Q: The target is a TetR/AcrR family transcriptional regulator from Lactobacillaceae.

Target sequence: MNKFIQKEYATFVDDITTHHFKELEQLLEVYFDYFKNNPAVLSAIVSASIEGFALRKQSDYLLDFFKTRIKNQQPAPIEIAYYSGAIFASLLYWRENDYQYSAAELAEHLAEKIKNDLLQTGEKIF

Starting minibinder: SDREELEAALDFYFGALAAIALGDPARVLRIARSYLESRAREFGIEVDFDDDESLDRFAEEYAEAIRREGLSPEVARFVYLAVALYKRYSRQ

This is the structural model for those sequences.
Amino acid sequence: MNKFIQKEYATFVDDITTHHFKELEQLLEVYFDYFKNNPAVLSAIVSASIEGFALRKQSDYLLDFFKTRIKNQQPAPIEIAYYSGAIFASLLYWRENDYQYSAAELAEHLAEKIKNDLLQTGEKIF
Amino acid sequence: SDREELEAALDFYFGALAAIALGDPARVLRIARSYLESRAREFGIEVDFDDDESLDRFAEEYAEAIRREGLSPEVARFVYLAVALYKRYSRQ
């Protein structure tokens, strides 16, 4: 048990660290794929009623990501809250629907929507 | 409690994922180490961050403590992930 788990995570970490997740869709794919491969984690979050904590932490770290990728003005805090809410609600929907999409499909779809929305506001991230 | 363990794990996970995406290895190390230290203190388990075998043993002892307390076993997977990240990034 422990030796297989340790090796499995070592392999996972090696994979994600060598790919340099620089694009939003790559970041989202890793995010979604983790919850799909560890479905009891999201179930435990719901059972413990800490969805609000999870969303807040996710939002804080999403803000850090955008601060680094934007050369000019950052998105307004309301936009970060909007995108973070959309990502988290999509995660919950995806779980409730038996993970019917691949993590890549979901990540690409959401990243496209977010990027297009940011272009309309006159901010260029990528 | 499941809540306490899950909150610590989520803070680690989201922070580490962002640090990896930003290409900030020093931040990945700090986040992983902070999480592991906090779990070690909470459960009174010794860990030597300069010894890969000690890190692996810590993850196993944490997982056993989680099972013994009747907590969600998926929580222990975050400690395995944090150990893997720490070992990977400490090699520079």
């Amino acid at each position: 048990m422990n030796k297989f788990i340790q090796k499995e995570y070592a392999t996972f970490v090696d994979d994600i660290t060598t790919h340099h997740f620089k694009e939003l869709e790559q970041l989202l794919e890793v995010y979604f794929d983790y919850f799909k491969n560890n479905p009891a984690v999201l179930s435990a979050i719901v059972s413990a009623s800490i969805e609000g904590f999870a969303l807040r932490k996710q939002s804080d770290y999403l803000l850090d990501f955008f601060k680094t990728r934007i050369k000019n003005q950052q998105p307004a805090p309301i936009e970060i809250a909007y995108y973070s809410g959309a990502i988290f609600a999509s995660l919950l929907y995806w779980r409730e629907n038996d993970y019917q999409y691949s993590a890549a499909e979901l990540a690409e779809h959401l990243a496209e929507k977010i990027k297009n929305d940011l272009l309309q506001t006159g901010e260029k991230i990528f | 409690s499941d809540r306490e363990e899950l909150e610590a794990a989520l803070d680690f996970y989201f922070g580490a994922l962002a640090a990896i995406a930003l290409g900030d290895p020093a931040r990945v190390l700090r986040i992983a180490r902070s999480y592991l230290e906090s779990r070690a203190r909470e459960f009174g388990i010794e860990v030597d961050f300069d010894d890969d075998e000690s890190l692996d043993r810590f993850a196993e002892e944490y997982a056993e403590a989680i099972r013994r307390e009747g907590l969600s076993p998926e929580v222990a997977r975050f400690v395995y992930l944090a150990v893997a990240l720490y070992k990977r990034y400490s090699r520079q």

A: Every structure here, and every gain, loss or tie in binding, is computed rather than measured.

Q: Binder Tyr13 touches target Tyr34 and Phe35, Ala18 meets target Tyr61, and Arg77 meets target Tyr9. Is Tyr13→Phe/Ala18→Val/Arg77→Lys predicted to hold the target more firmly?

A: Yes, far more firmly, and it becomes the baseline. Phe13 keeps the same partners, Val18 adds target Phe65, and Lys77 gains a hydrogen bond to target Asn38. Fuller nonpolar packing and that bond plausibly help, though no substitution can be credited alone.

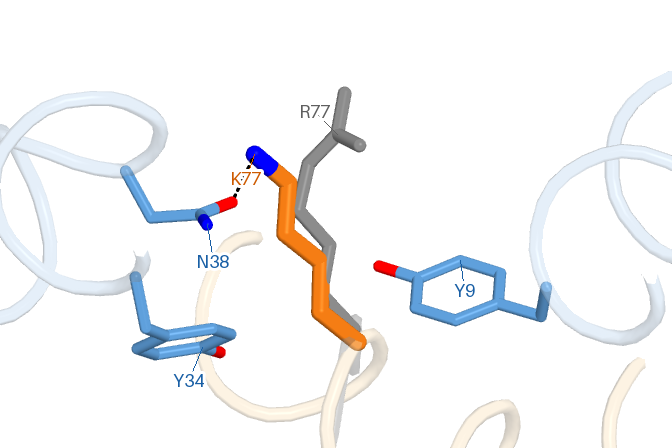
Arg77→Lys, with the old side chain gray, the new one orange, and target Tyr9, Tyr34 and Asn38 blue. Each close-up shows one of several predicted models, with close polar atoms joined by dashes; the description keeps to bonds found in a majority of the models.

Q: Is Leu81→Phe/Ala84→Asn/Arg88→Lys expected to be a better binder? In helix 4, Leu81 touches target Tyr9 and Phe12, Ala84 target Tyr9 and Val13, and Arg88 target Val13, Asp14 and Thr17.

A: Yes, it is predicted to be better, and all three carry forward. Phe81 extends to target Val13 and Ile16, Asn84 hydrogen-bonds to target Gln6, and Lys88 preserves the salt bridge with target Asp14. Together they seem to cover this target helix more fully.

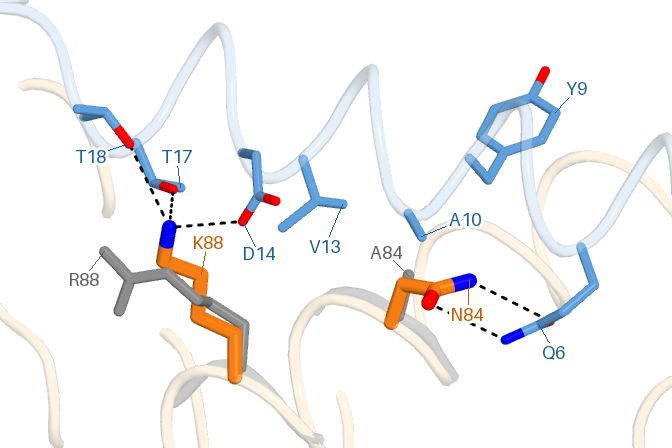
Arg88→Lys and Ala84→Asn beside target Gln6, Val13, Asp14 and Thr17.

Q: Binder Ile20 rests against target Thr17 and Phe21, Glu60 grazes target Asn2, and Tyr89 meets target Thr17. Which way does binding move with Ile20→Leu/Glu60→Asp/Tyr89→Leu?

A: Predicted binding hardly moves, so the baseline stays. Leu20 trades target Thr17 for Ile16, and Asp60 hydrogen-bonds to the backbone of target Asn2, but binder Asn84 and Lys88 lose hydrogen bonds. Gains and losses may cancel.

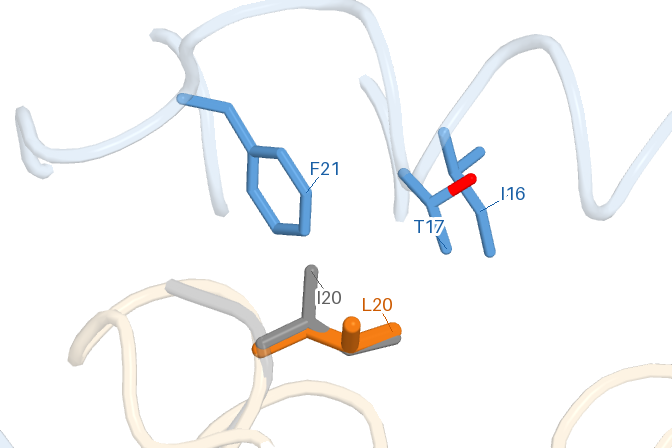
Ile20→Leu near target Ile16, Thr17 and Phe21.

Q: Is the binder improved by Arg3→Lys/Val75→Pro? Arg3 lies against target Ile50, while Val75 has no lasting target contact.

A: It appears so in the prediction, and this mutant becomes the baseline. Lys3 still meets target Ile50 and Pro75 finds no steady partner, so contacts don't explain the gain.

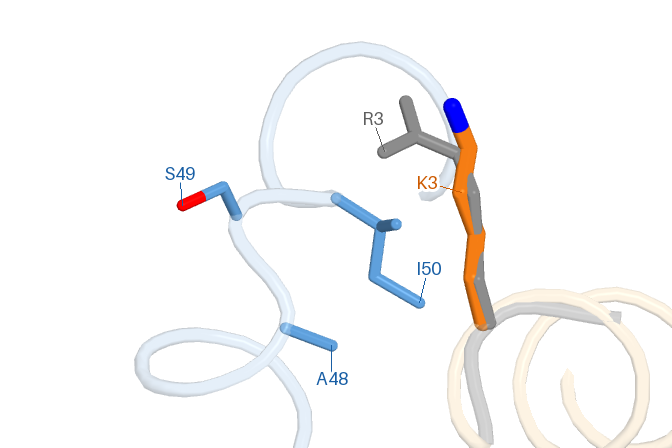
Arg3→Lys beside target Ala48, Ser49 and Ile50.

Q: Binder Phe14 sits among target Tyr31, Ala54, Lys57, Gln58 and Tyr61. Gly15 brushes target Tyr61, and Glu74 touches target Ala40 and Val41. Is Phe14→Trp/Gly15→Leu/Glu74→Lys predicted to bind more strongly?

A: No, far more weakly, and the baseline stands. The mutant cannot be placed reliably on the target. Extra bulk at 14 and 15 may crowd the interface, though the charge reversal could also matter.

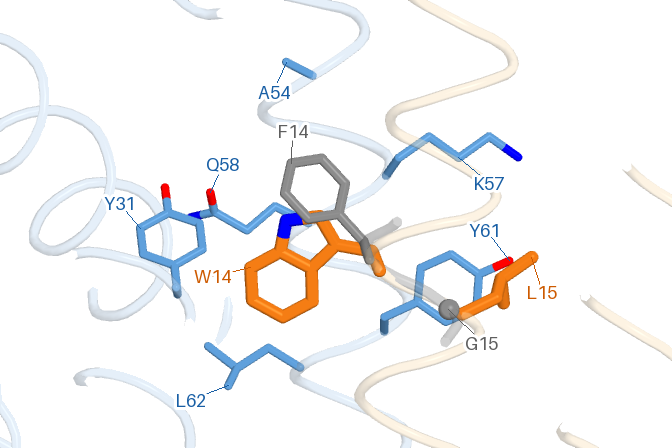
Phe14→Trp and Gly15→Leu, laid onto the earlier design's pose, with target Tyr31, Gln58 and Tyr61.

Q: Does Glu7→Ala/Lys77→Leu/Phe81→Trp hold the target more firmly? Glu7 touches target Ile50 and Phe53, Lys77 target Tyr9 and Asn38, and Phe81 target Tyr9, Phe12, Val13 and Ile16.

A: No, the modelled hold is far weaker, so none is kept. Ala7 loses target Ile50, Leu77 cannot hydrogen-bond to target Asn38, and Trp81 loses target Val13 and Ile16. The larger ring may fit poorly, but its share is uncertain.

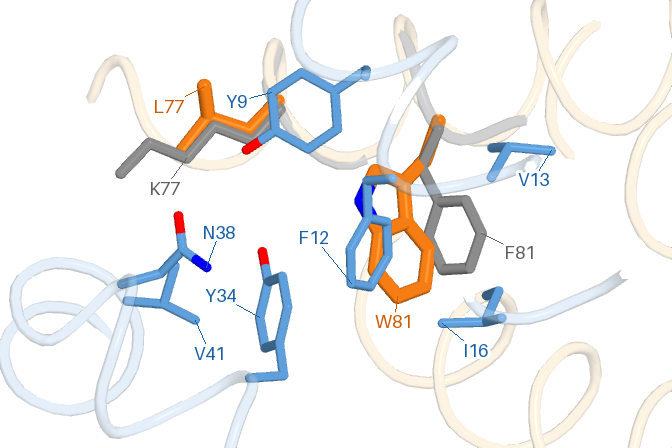
Phe81→Trp and Lys77→Leu with target Tyr9, Phe12, Val13, Ile16 and Asn38.

Q: Glu60→Asp/Lys77→Ala/Phe81→Leu shrinks that same helix 4 pair, plus Glu60, which touches target Asn2. Is it a better binder?

A: No, it is predicted to be poorer and is set aside. Asp60 keeps its partner, but Ala77 gives up target Asn38, and Leu81 falls short of target Val13 and Ile16. Lost reach is a likely cause.

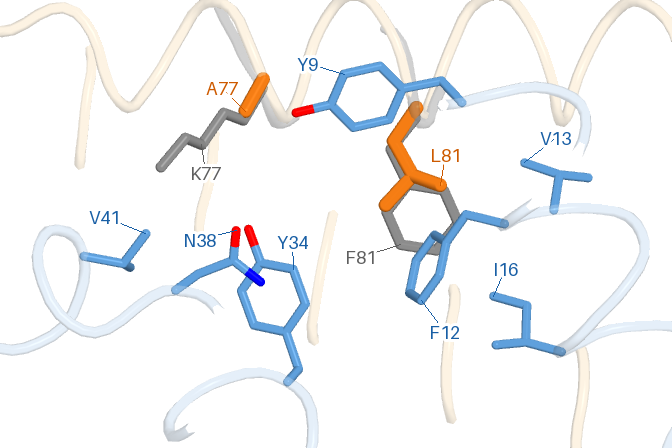
Phe81→Leu and Lys77→Ala facing target Tyr9, Val13, Ile16 and Asn38.

Q: Binder Tyr80 lies against target Ile5, Gln6 and Tyr9, on the helix that Phe81 also covers. Which direction does Tyr80→Glu/Phe81→Gln take binding?

A: Steeply downward in the prediction, leaving the baseline unchanged. Glu80 makes no stable contact, Gln81 only skims target Tyr34, and binder Lys77 loses its hydrogen bond. Flexible polar side chains probably cannot replace broad rings on this largely nonpolar surface.

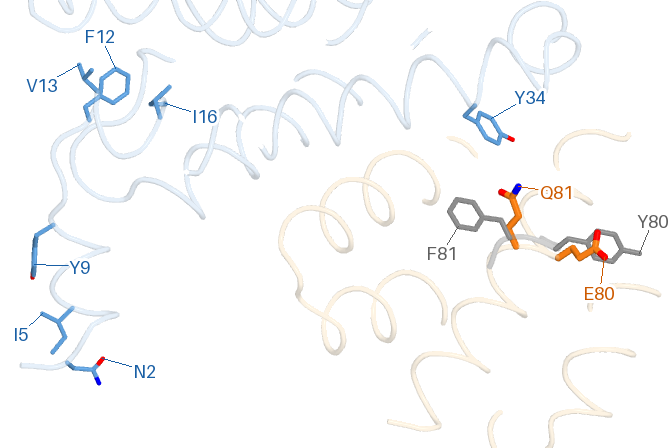
Phe81→Gln and Tyr80→Glu with target Ile5, Tyr9, Phe12 and Tyr34.

Q: Binder Ala21 touches target Phe21 and Phe65, with a backbone hydrogen bond to target Arg69. Is Ala21→Leu/Glu74→Leu/Tyr80→Gln, which also replaces the partners of target Ala40 and Ile5, an improvement?

A: It appears not; computed binding worsens greatly, and the baseline stays. Leu21 shifts to target Gln26 and Leu27, Leu74 retains only target Val41, and Gln80 disengages. Crowding at 21 and the missing ring at 80 could both contribute.

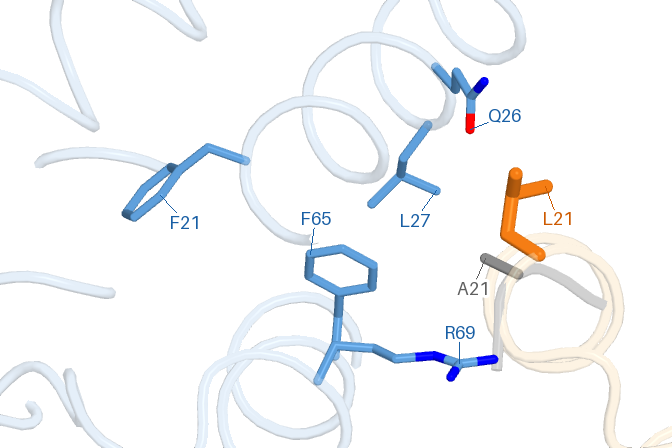
Ala21→Leu among target Phe21, Gln26, Leu27, Phe65 and Arg69.

Q: Is Arg27→Tyr/Lys77→Arg/Phe81→Tyr predicted to bind more strongly? Arg27, in helix 2, forms a salt bridge with target Asp64, while Lys77 and Phe81 share target Tyr9.

A: No, it appears comparable and isn't adopted. Tyr27 hydrogen-bonds to target Asp64, Arg77 to target Asn38, and Tyr81 to target Tyr34, while keeping most of the ring's packing. Similar interactions probably explain the tie.

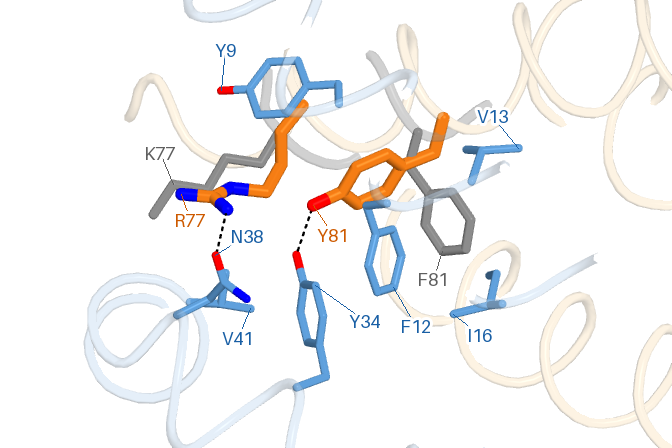
Phe81→Tyr and Lys77→Arg beside target Tyr9, Phe12, Tyr34 and Asn38.

Q: In helix 1, Glu7 meets target Ile50 and Phe53, and Leu10 meets target Ile45 and Ala54. Does Glu7→Lys/Leu10→Val bind more firmly?

A: No, about as firmly by prediction, so the baseline holds. Both new residues keep those partners. The tolerated charge reversal suggests that position 7 contributes mainly through its carbon chain.

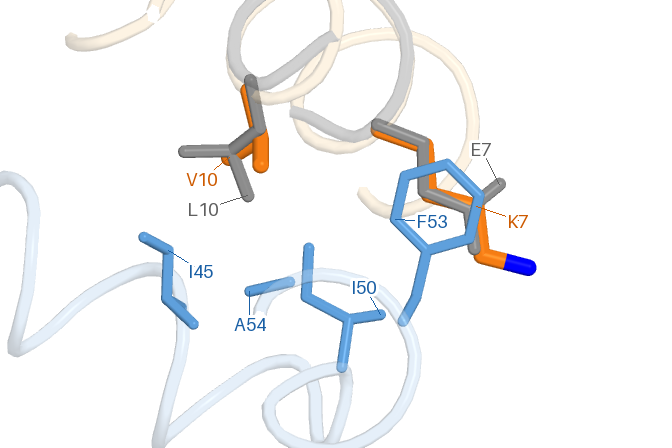
Leu10→Val and Glu7→Lys against target Ile45, Ile50, Phe53 and Ala54.

Q: Does Glu7→Trp/Lys77→Gln make a better binder? It replaces that same glutamate and the lysine bonded to target Asn38.

A: No, a poorer one is predicted, and neither substitution stays. Trp7 finds no new partner, while Gln77 hydrogen-bonds to target Tyr9 instead of Asn38. Losing that link or the positive charge may hurt, although tryptophan's effect isn't separable.

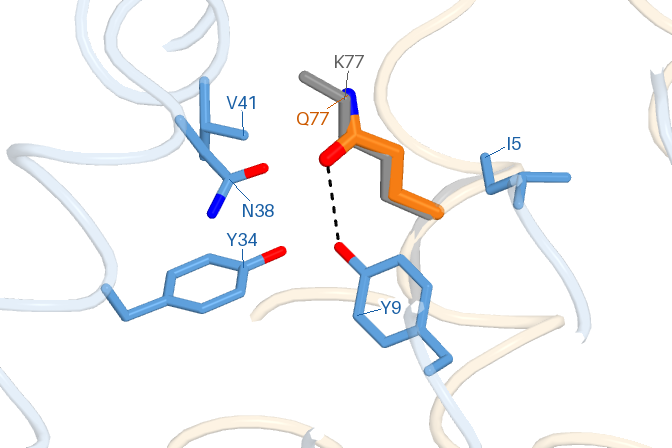
Lys77→Gln near target Tyr9, Tyr34 and Asn38.

Q: Binder Leu22 contacts target Phe65, Thr68 and Arg69, Asp56 grazes target Gln6, and Glu74 covers target Ala40 and Val41. Where does Leu22→Met/Asp56→Glu/Glu74→Ala send binding?

A: Downward, as computed, so the baseline remains. Glu56 settles against target Gln6, but Met22 keeps only target Thr68 and Ala74 only target Val41. The thinner packing probably outweighs the gain.

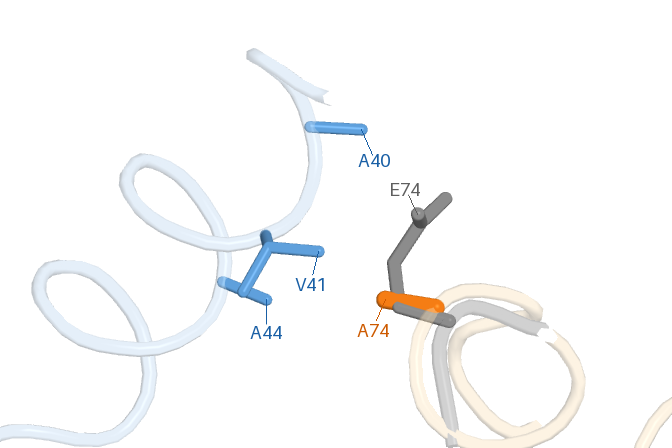
Glu74→Ala beside target Ala40, Val41 and Ala44.

Q: Is the binder improved by Phe14→Leu/Leu17→Asn/Glu74→Gln? Leu17 touches target Val30 and Tyr31, sharing the latter with Phe14, and Glu74 sits on target Ala40 and Val41.

A: It appears not; predicted binding falls sharply, and the mutant is dropped. Gln74 keeps its contacts, Leu14 loses target Ala54, and Asn17 only brushes its surroundings. A polar amide likely suits that greasy patch badly.

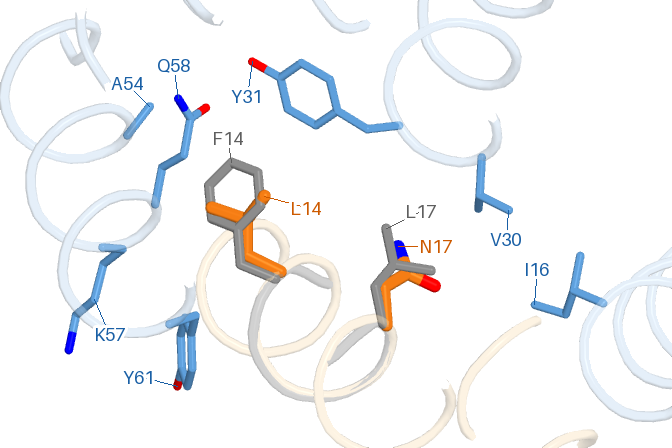
Phe14→Leu and Leu17→Asn among target Val30, Tyr31, Ala54 and Tyr61.

Q: Glu7→Asp/Leu17→Arg alters the residues touching target Phe53 and Val30, respectively. Is it predicted to bind more strongly?

A: No, far more weakly, and the baseline is retained. No trustworthy bound arrangement emerges, so new contacts are unknown. Burying arginine's charge among nonpolar residues is a plausible cost.

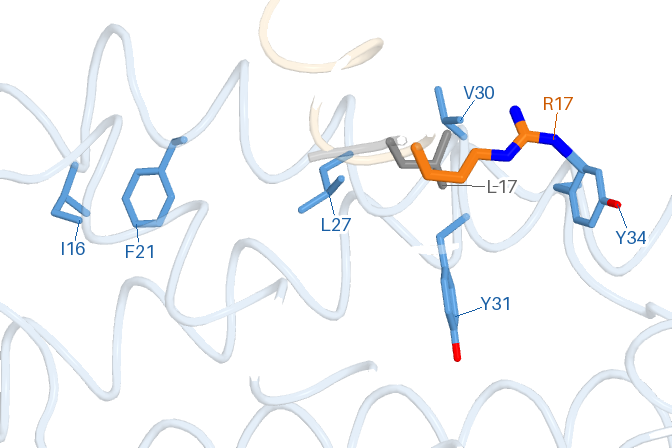
Leu17→Arg with target Ile16, Phe21, Leu27, Val30 and Tyr31.

Q: Binder Gly15 lightly contacts target Tyr61, and Phe78 rests on target Tyr34 and Val41. Does Gly15→Phe/Phe78→Val grip more firmly?

A: No, the expected grip is far weaker, and it isn't kept. Its position on the target is too uncertain to interpret. A ring at 15 might obstruct docking, while valine at 78 might leave a gap.

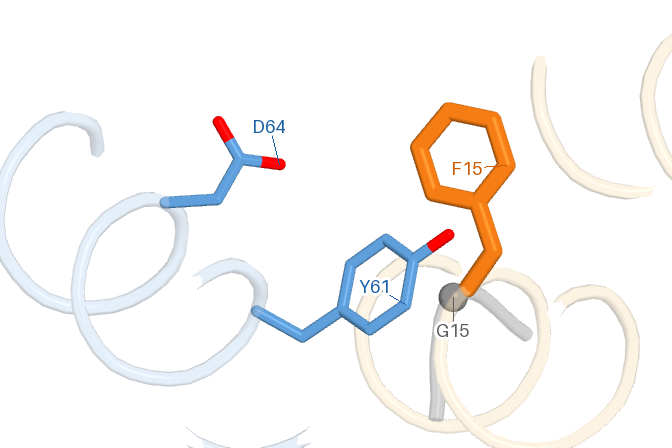
Gly15→Phe near target Tyr61 and Asp64.

Q: Which design is best overall?

A: The one carrying Arg3→Lys/Tyr13→Phe/Ala18→Val/Val75→Pro/Arg77→Lys/Leu81→Phe/Ala84→Asn/Arg88→Lys. It is predicted to bind far better than the start, with a confidently modelled interface.

Final sequence: SDKEELEAALDFFFGALVAIALGDPARVLRIARSYLESRAREFGIEVDFDDDESLDRFAEEYAEAIRREGLSPEPAKFVYFAVNLYKKYSRQ

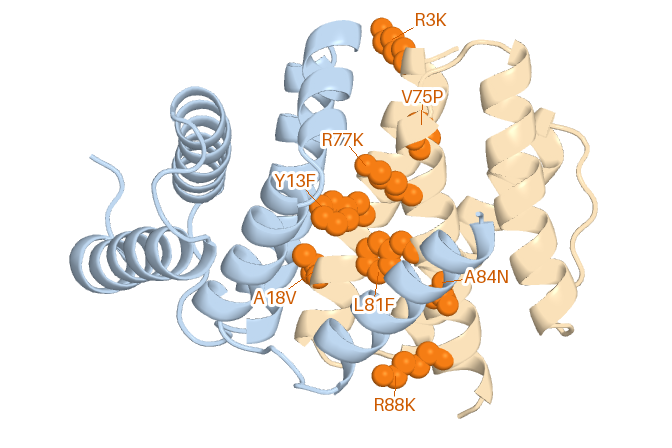
The whole final complex, with the target pale blue, the binder pale orange, and side chains that differ from the start as orange spheres.

Q: What does this target want from a binder?

A: The predictions favor a nonpolar face built from binder helices 1 and 4. On helix 1, that means Phe13, Phe14, Leu17, Val18 and Leu22 against target Tyr31, Tyr34, Tyr61 and Phe65, with small residues at 15 and 21. On helix 4, they favor rings at 78 and 80, and phenylalanine or tyrosine at 81. Polar links complete the fit: lysine or arginine at 77 for target Asn38, Asn84 for target Gln6, and Lys88 for target Asp14. Binder positions 7, 10, 20 and 60 tolerate some change.

They disfavor polar or charged residues at 17, extra bulk at 14, 15 or 21, tryptophan at 81, and removing the rings at 78, 80 or 81. Every mutant replacing Glu74 also fares worse. Because the substitutions come in groups, each single-position preference remains an inference.